# Substitutions in a minibinder against a Chloroflexota nucleoside phosphorylase domain

A glutamate stood out near the end of a largely hydrophobic helix in the target, a nucleoside phosphorylase domain-containing protein from Chloroflexota. Nearby lay a β-strand and another nonpolar helical surface.

Target sequence: MNIDYPLGMAAYEILAHISANVGAMKGVYILGKAATLNGRVGDVMIPNVVHDEHSRNTYLFTNCFCAGDVAPYLGFGTVLDNQKAVTVRGTFLQNKQFMHLFYKEGYTDIEMEAGPYLSAMYENISPKRYPVNEIVKVYAEQPYDIGVLHYASDTPYSKRQSLLSKSLLYFGMDSSYATAVAILRRIFSLELGVTN

Starting 80-residue minibinder: HDDDFRFDDFSFFDDDDRHLFLHGHHGDNFLFYFVFSDDDNFVFVLFSHDDDPDYMYLVFAHHLDADDFFDALRRLLRDR

Here is the predicted structure of the unmutated complex.
Amino acid sequence: MNIDYPLGMAAYEILAHISANVGAMKGVYILGKAATLNGRVGDVMIPNVVHDEHSRNTYLFTNCFCAGDVAPYLGFGTVLDNQKAVTVRGTFLQNKQFMHLFYKEGYTDIEMEAGPYLSAMYENISPKRYPVNEIVKVYAEQPYDIGVLHYASDTPYSKRQSLLSKSLLYFGMDSSYATAVAILRRIFSLELGVTN
Amino acid sequence: HDDDFRFDDFSFFDDDDRHLFLHGHHGDNFLFYFVFSDDDNFVFVLFSHDDDPDYMYLVFAHHLDADDFFDALRRLLRDR
Repeated sequence: MNIDYPLGMAAYEILAHISANVGAMKGVYILGKAATLNGRVGDVMIPNVVHDEHSRNTYLFTNCFCAGDVAPYLGFGTVLDNQKAVTVRGTFLQNKQFMHLFYKEGYTDIEMEAGPYLSAMYENISPKRYPVNEIVKVYAEQPYDIGVLHYASDTPYSKRQSLLSKSLLYFGMDSSYATAVAILRRIFSLELGVTN
Repeated sequence: HDDDFRFDDFSFFDDDDRHLFLHGHHGDNFLFYFVFSDDDNFVFVLFSHDDDPDYMYLVFAHHLDADDFFDALRRLLRDR
């Protein structure tokens, strides 16, 4: 059992199922913890590129958030926008070998759900089966907000530590709180601007 | 103030006993729903509509305590 367990392709299945059973969507917002290759625990990363190891696709998308949307609510850490994220499959040894390659290619944000979520969004938008091993320009057609916010909880170039033995109560909660506020403010701003 | 904010509770995902689907109101026509899982992950679904099914926002939050998310929501609604 993998606690702090990444959803991986389960994220695709969940979003695909929800999107098939609801009406039109106005926004899809994702927040979660990630490892940073160039930052510190407590930083917030705002990616606009996600390479997904599941599909080998590279998703290029417009993230509706920028650093200014998050920084006011972040008491500790730095907000890094325009980041490149990789969604890893969870093969730990293989991931260490590829982590150096990803870093050389400018990837700084390692997590385990964003790629599959983007695959489900691609199928909802296009609506075609998501491709394999392609560069996918999601930004060309985004009929709703796509927001992805990652808070850094791990620095894998330092000695890896189990996050199960460390609570997010002191450091991770500040950045996770800030990302939640940013998402909620975006949603209510869109609703209040529309309804009144 | 927050007296227009109400929760209605019911489960929508029933893979386990740990799913909770919260439904609430803010103002005259602003509706929202919360859905979360308790294996140290949760999924929020926020609907905002005035009986218009084209009004839908989805939030997927990972490794976030649901109480912290509710506190963020409560604080945001108080500051409106």

All structures and binding effects described here were computed, and none was measured. Each trial altered the current lead, initially the starting design, and was compared with it. Substitutions were carried forward only where stated.

1. F13D/F60Y reduced predicted binding. The substitutions added a charge to binder strand 1 and a hydroxyl to strand 5. Neither design could be placed reliably on the target, so contacts offered no explanation.

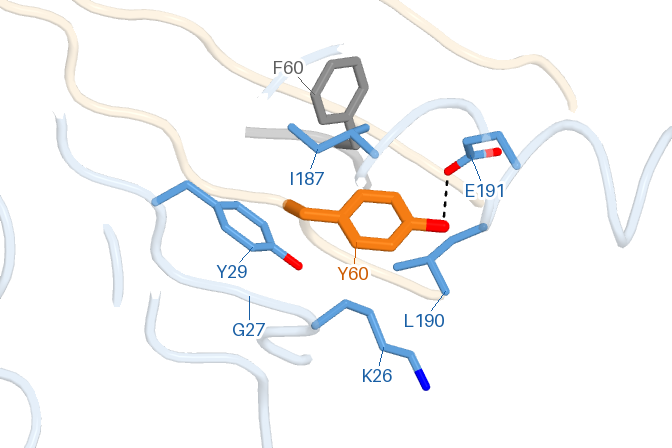
F60Y near target K26, Y29 and E191, with the old binder laid onto the new pose (old side chain gray, new orange, target residues blue). Only one of the repeated predictions is pictured each time, with dashes for its possible hydrogen bonds; the text goes by what most predictions agree on, which may be fewer bonds.

2. With D54S/Y55H, computed binding went up sharply, and the variant became the current lead. A defined pose emerged, with H55 on strand 5 lying against target K26 and hydrogen-bonding to target E191, while loop residue S54 grazed target A24. The new bond or the removal of a negative charge may have helped.

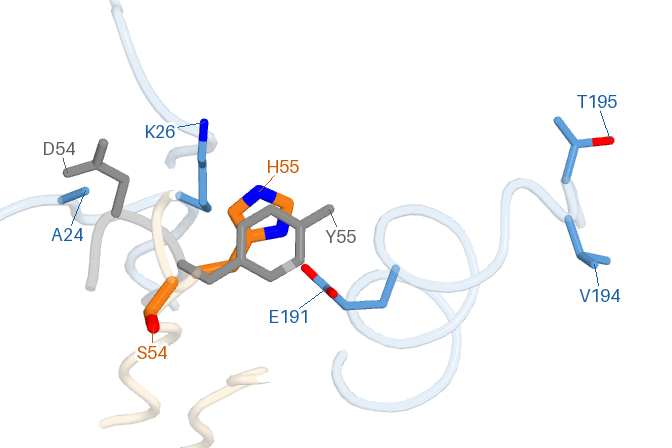
Y55H and D54S beside target A24, K26 and E191.

3. L58V/L64V improved predicted binding and was carried forward. On strand 5, V58 lost target I18 but kept M25 and its backbone hydrogen bonds to G27 and Y29. Loop residue V64 kept target L31 and lost S176. Binder S54 gained a backbone bond to target A24, suggesting that smaller side chains let the strand pairing extend.

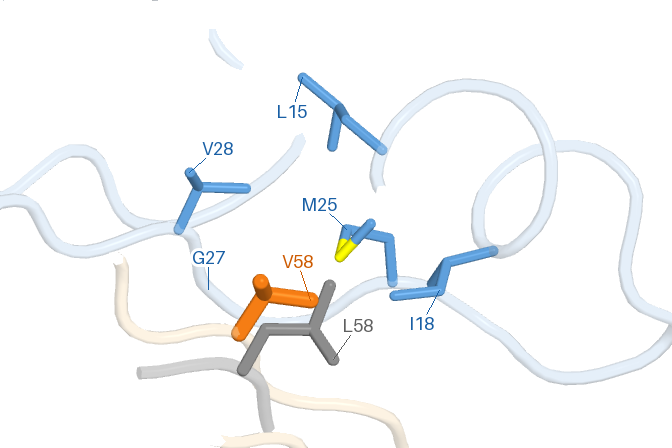
L58V among target I18, M25 and G27.

4. After H62Q/L73V, computed binding went down steeply. Q62 on strand 5 preserved the hydrogen bonds to target L31, K33 and Y117 but lost E113. On the binder helix, the shorter V73 reached target L184 but no longer F188. The pose shifted, and either loss could have mattered.

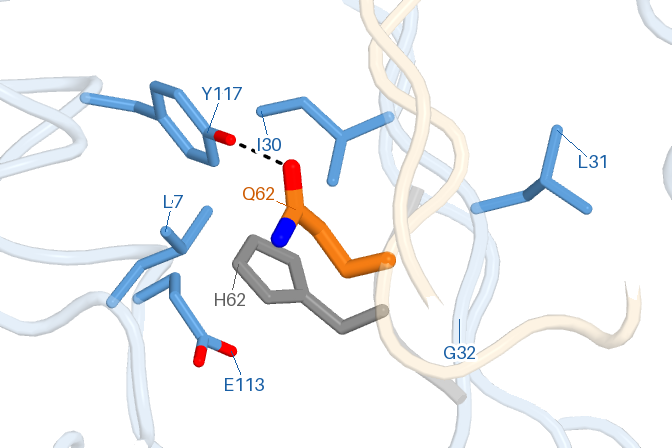
H62Q near target L31, E113 and Y117.

5. F30L/F32L, both on strand 3, greatly reduced predicted binding. L30 still met target F188 and added E191, while position 32 had no persistent contact before or after. The pose moved and binder L46 left target I187 and F188, so the rings may have supported the binder's sheet.

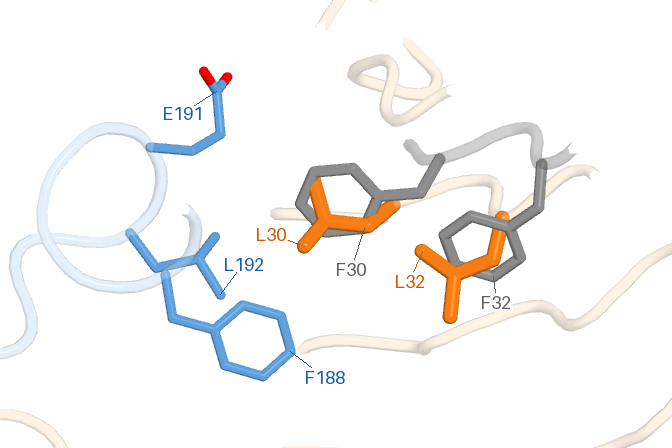
F30L and F32L with target F188, E191 and L192.

6. Y57F/L77Y brought a large drop in computed binding, and no reliable pose remained. Y57 on strand 5 had lain among target K26, Y29, I187 and L190 while hydrogen-bonding to E191, which a phenylalanine side chain cannot do. Alternatively, tyrosine may have been too bulky where helix residue L77 had met target F188.

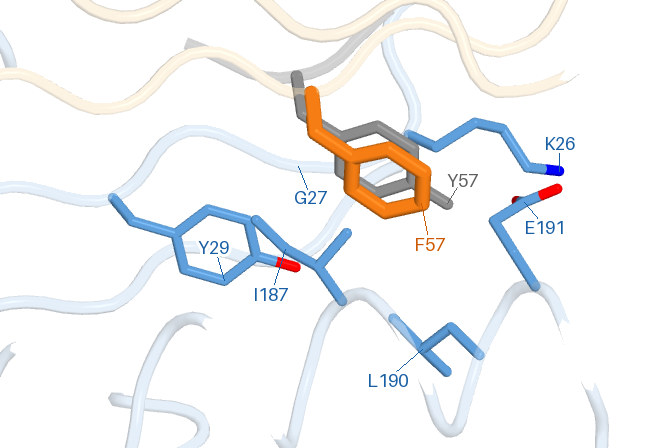
Y57F among target K26, Y29, I187 and E191.

7. With V58L/F69L, predicted binding was much reduced. L58 regained target I18, and the pose shifted. Helix residue F69 had rested on target L31, A180 and L184, whereas leucine only brushed the latter two. Poorer filling of this hydrophobic patch plausibly contributed, although the reversion at 58 could also have been costly.

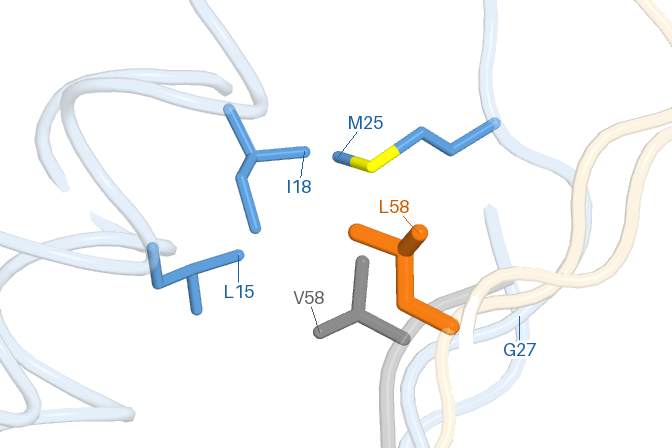
V58L beside target L15, I18 and M25.

8. N41D/V59A sent computed binding far down, leaving no dependable pose. N41 on strand 4 had contacted target L7, and V59 on strand 5 had contacted target Y29 and I183. A charge beside leucine or a gap left by alanine could each explain the result.

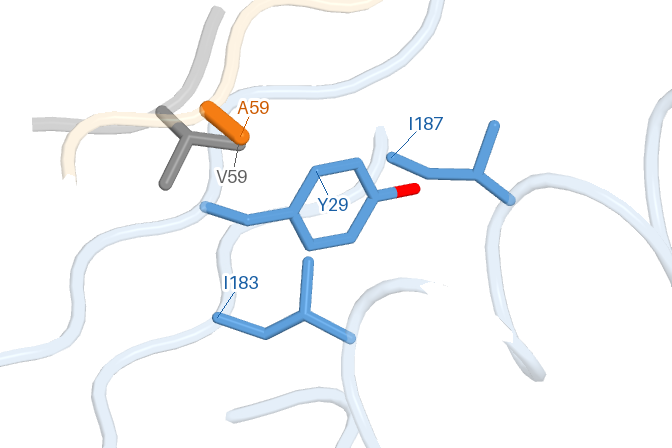
V59A facing target Y29, I183 and I187.

9. M56T/Y57R, both on strand 5, strongly reduced predicted binding. R57 kept the tyrosine's neighbours and formed salt bridges with target D145 and E191. T56 retained its backbone bonds but traded target M25 for V22, and binder L46 lost target I187 and F188. The new charge pairs apparently failed to offset lost nonpolar packing.

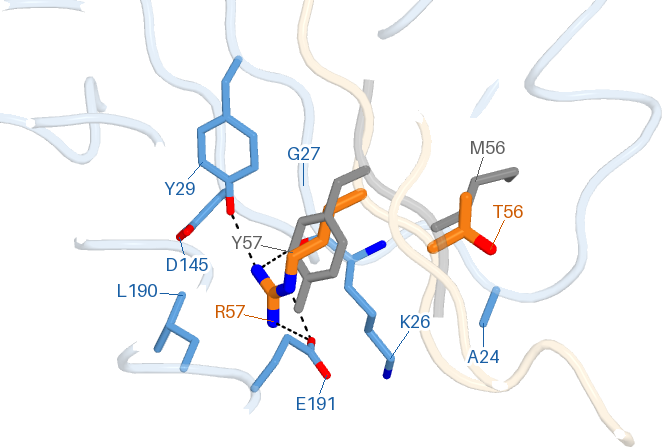
Y57R and M56T near target K26, Y29, D145 and E191.

10. For D68M/R80L, computed binding went up, and both substitutions entered the current lead. Helix residue D68 had only skimmed target M173 and Y177, whereas methionine settled against S176, Y177 and A180. At the binder's C-terminus, leucine reached target F188 and L192, where arginine had made no lasting contact. Both nonpolar replacements probably suited this hydrophobic helix better than the charges had.

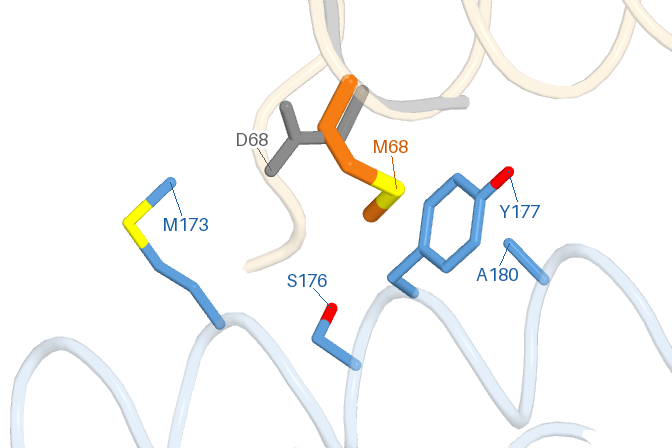
D68M alongside target M173, S176, Y177 and A180.

11. L31V/V58I left predicted binding essentially unchanged. Binder position 31, on strand 3, had no stable target contact in either form. Like valine, I58 touched target M25 and paired with G27 and Y29, suggesting that either β-branched residue suited this strand.

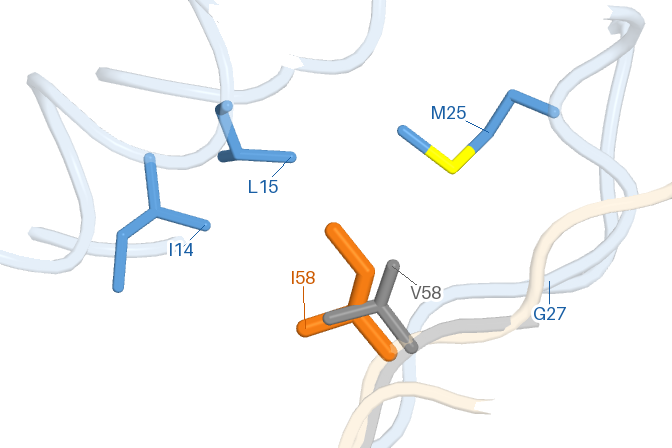
V58I near target I14, M25 and G27.

12. With M56Y/V59Y, computed binding fell sharply. Y56 kept its backbone bonds but lost the methionine's contacts with target I18 and M25. Y59 left target Y29 and spread onto L31, L184 and I187. The pose shifted, perhaps because the rings were too large for the existing fit.

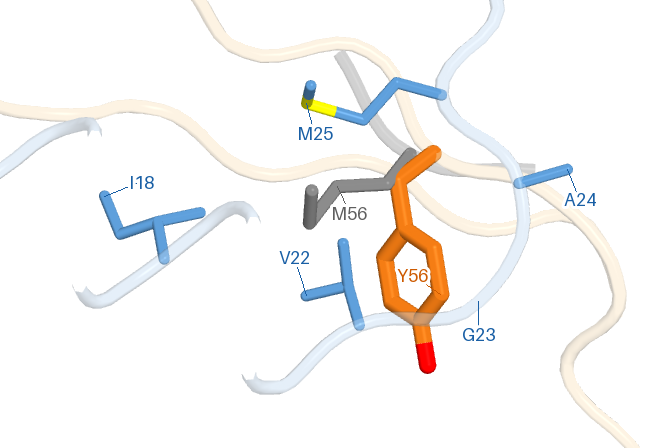
M56Y among target I18, V22, G23 and M25.

13. F47Y/A61W caused a large reduction in predicted binding. On strand 4, Y47 lost the contact with target V22. On strand 5, A61 had lightly touched target L7 and L31, while tryptophan pressed against L31, S176 and A180. Its bulk may have disturbed packing elsewhere, since binder M56 also lost target I18.

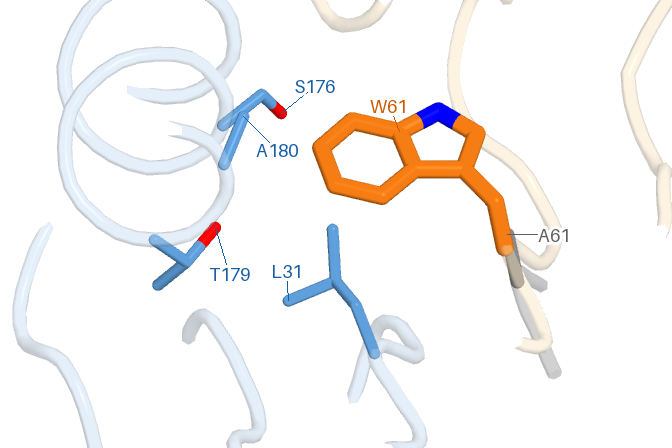
A61W beside target L31, S176 and A180.

14. D16G/L46M lowered computed binding. Loop position 16 made no lasting target contact in either form, and M46 on strand 4 kept target I187 and F188 while adding E191. Greater flexibility at either position might have been costly, and binder H62 lost its backbone bond to target K33.

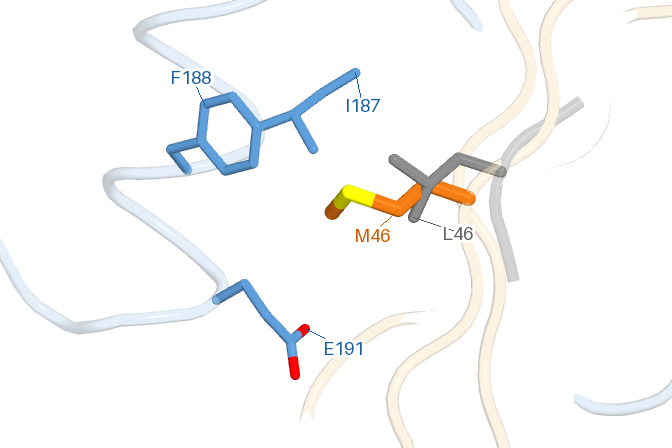
L46M with target I187, F188 and E191.

15. Under L46M/H63M, predicted binding was reduced. M46 retained target I187 and F188, and loop residue M63 retained target K33 and the backbone hydrogen bond to Y151. These contacts did not explain the decline. L46M was shared with the preceding trial but had not been tested alone.

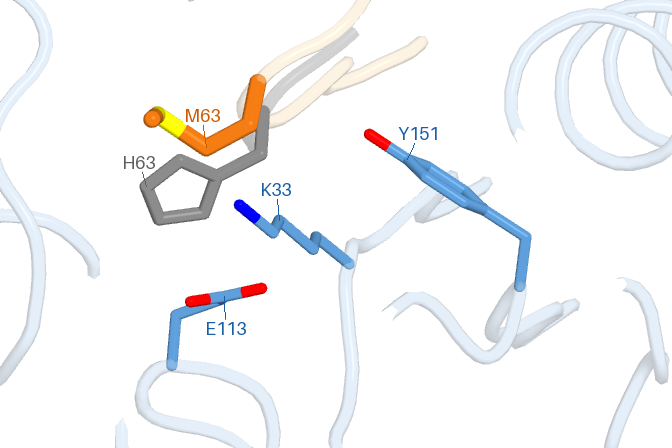
H63M near target K33, E113 and Y151.

16. F44I/H63L drove computed binding down steeply. Position 44 on strand 4 exchanged a glancing contact with target L184 for equally faint ones with I14 and I18. L63 moved onto target L31, giving up K33 and the bond to Y151, which may have loosened this end of the interface.

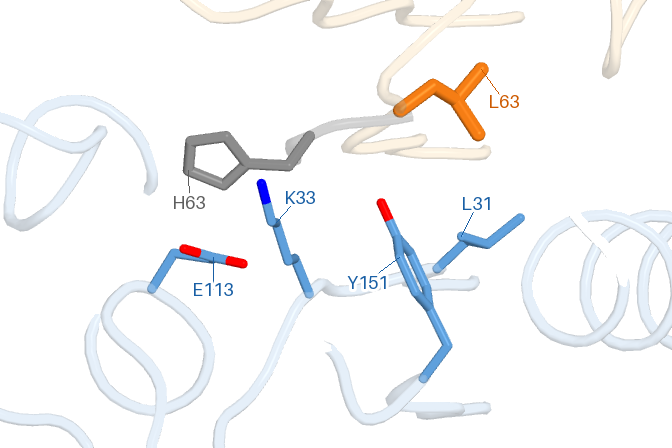
H63L with target L31, K33 and Y151.

17. F32K/F47M reduced predicted binding. K32 lost a marginal contact with target F188, and M47 lost target V22. The pose shifted, consistent with a supporting role for one or both phenylalanines in the binder's sheet.

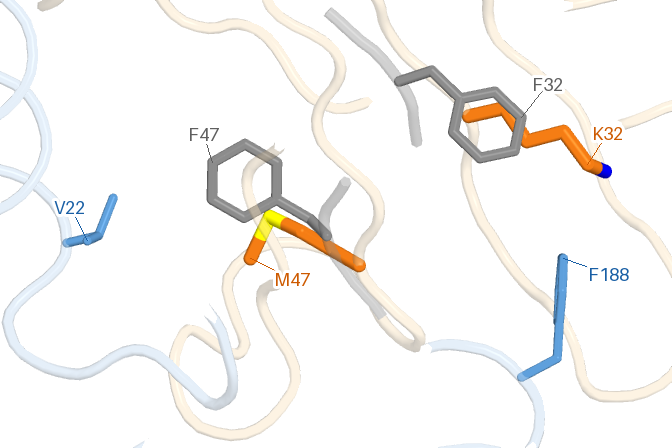
F47M and F32K with target V22 and F188.

18. After F42W/Y57H, predicted binding was about the same. W42 on strand 4 lost a faint contact with target L7. H57 kept the tyrosine's neighbours and hydrogen-bonded to both target Y29 and E191, suggesting that another polar ring could serve here.

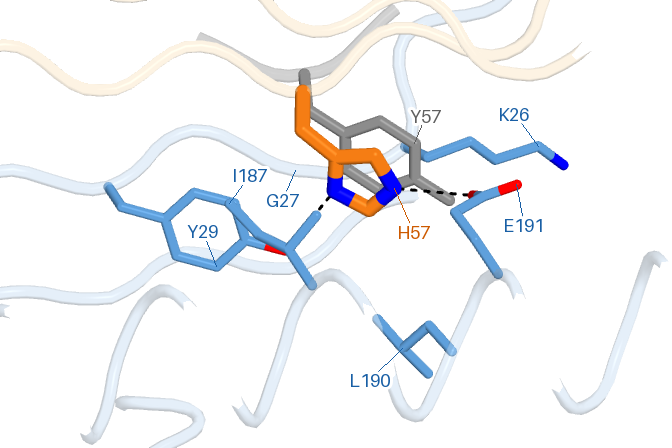
Y57H among target K26, Y29, I187 and E191.

The best design overall came from trial 10 and carried D54S/Y55H/L58V/L64V/D68M/R80L. Its predicted binding was greatly improved over the start, and its interface was modelled with confidence.

Final sequence: HDDDFRFDDFSFFDDDDRHLFLHGHHGDNFLFYFVFSDDDNFVFVLFSHDDDPSHMYVVFAHHVDADMFFDALRRLLRDL

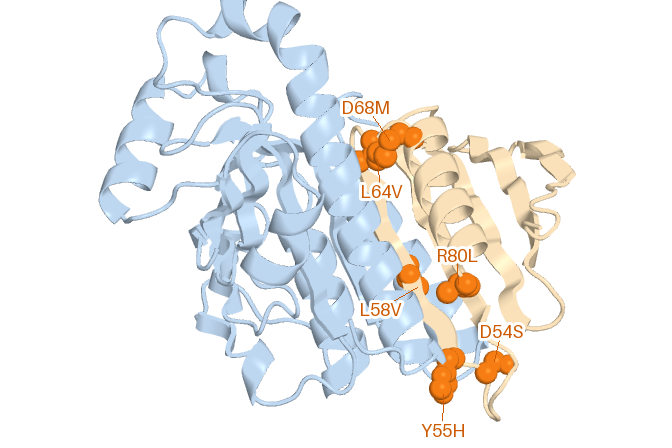
The final complex, with the target pale blue, the binder pale orange and side chains that differ from the start as orange spheres.

The predictions favored a binder whose residues 54–62 paired, backbone to backbone, along target A24–K33. The preferred side chains were methionine at 56, valine or isoleucine at 58, and compact V59 and A61. Binder F60 lay against target A11, L15, V28 and I30, while binder H62 and H63 hydrogen-bonded to target Y117 and Y151, respectively. Around target E191, the favored partners were hydrogen-bonding side chains: binder S48, H55 and a tyrosine or histidine at 57.

The target helix spanning S176–L192 was best matched by nonpolar groups, supplied by binder F30, L46, M68, F69, L73, L76, L77 and L80. The predictions disfavored variants that shrank binder positions 30, 69 or 73, put large rings at 56, 59 or 61, replaced F47 or H63, or lacked a polar ring at 57. Because every trial paired its substitutions, these preferences for individual positions remained inferences.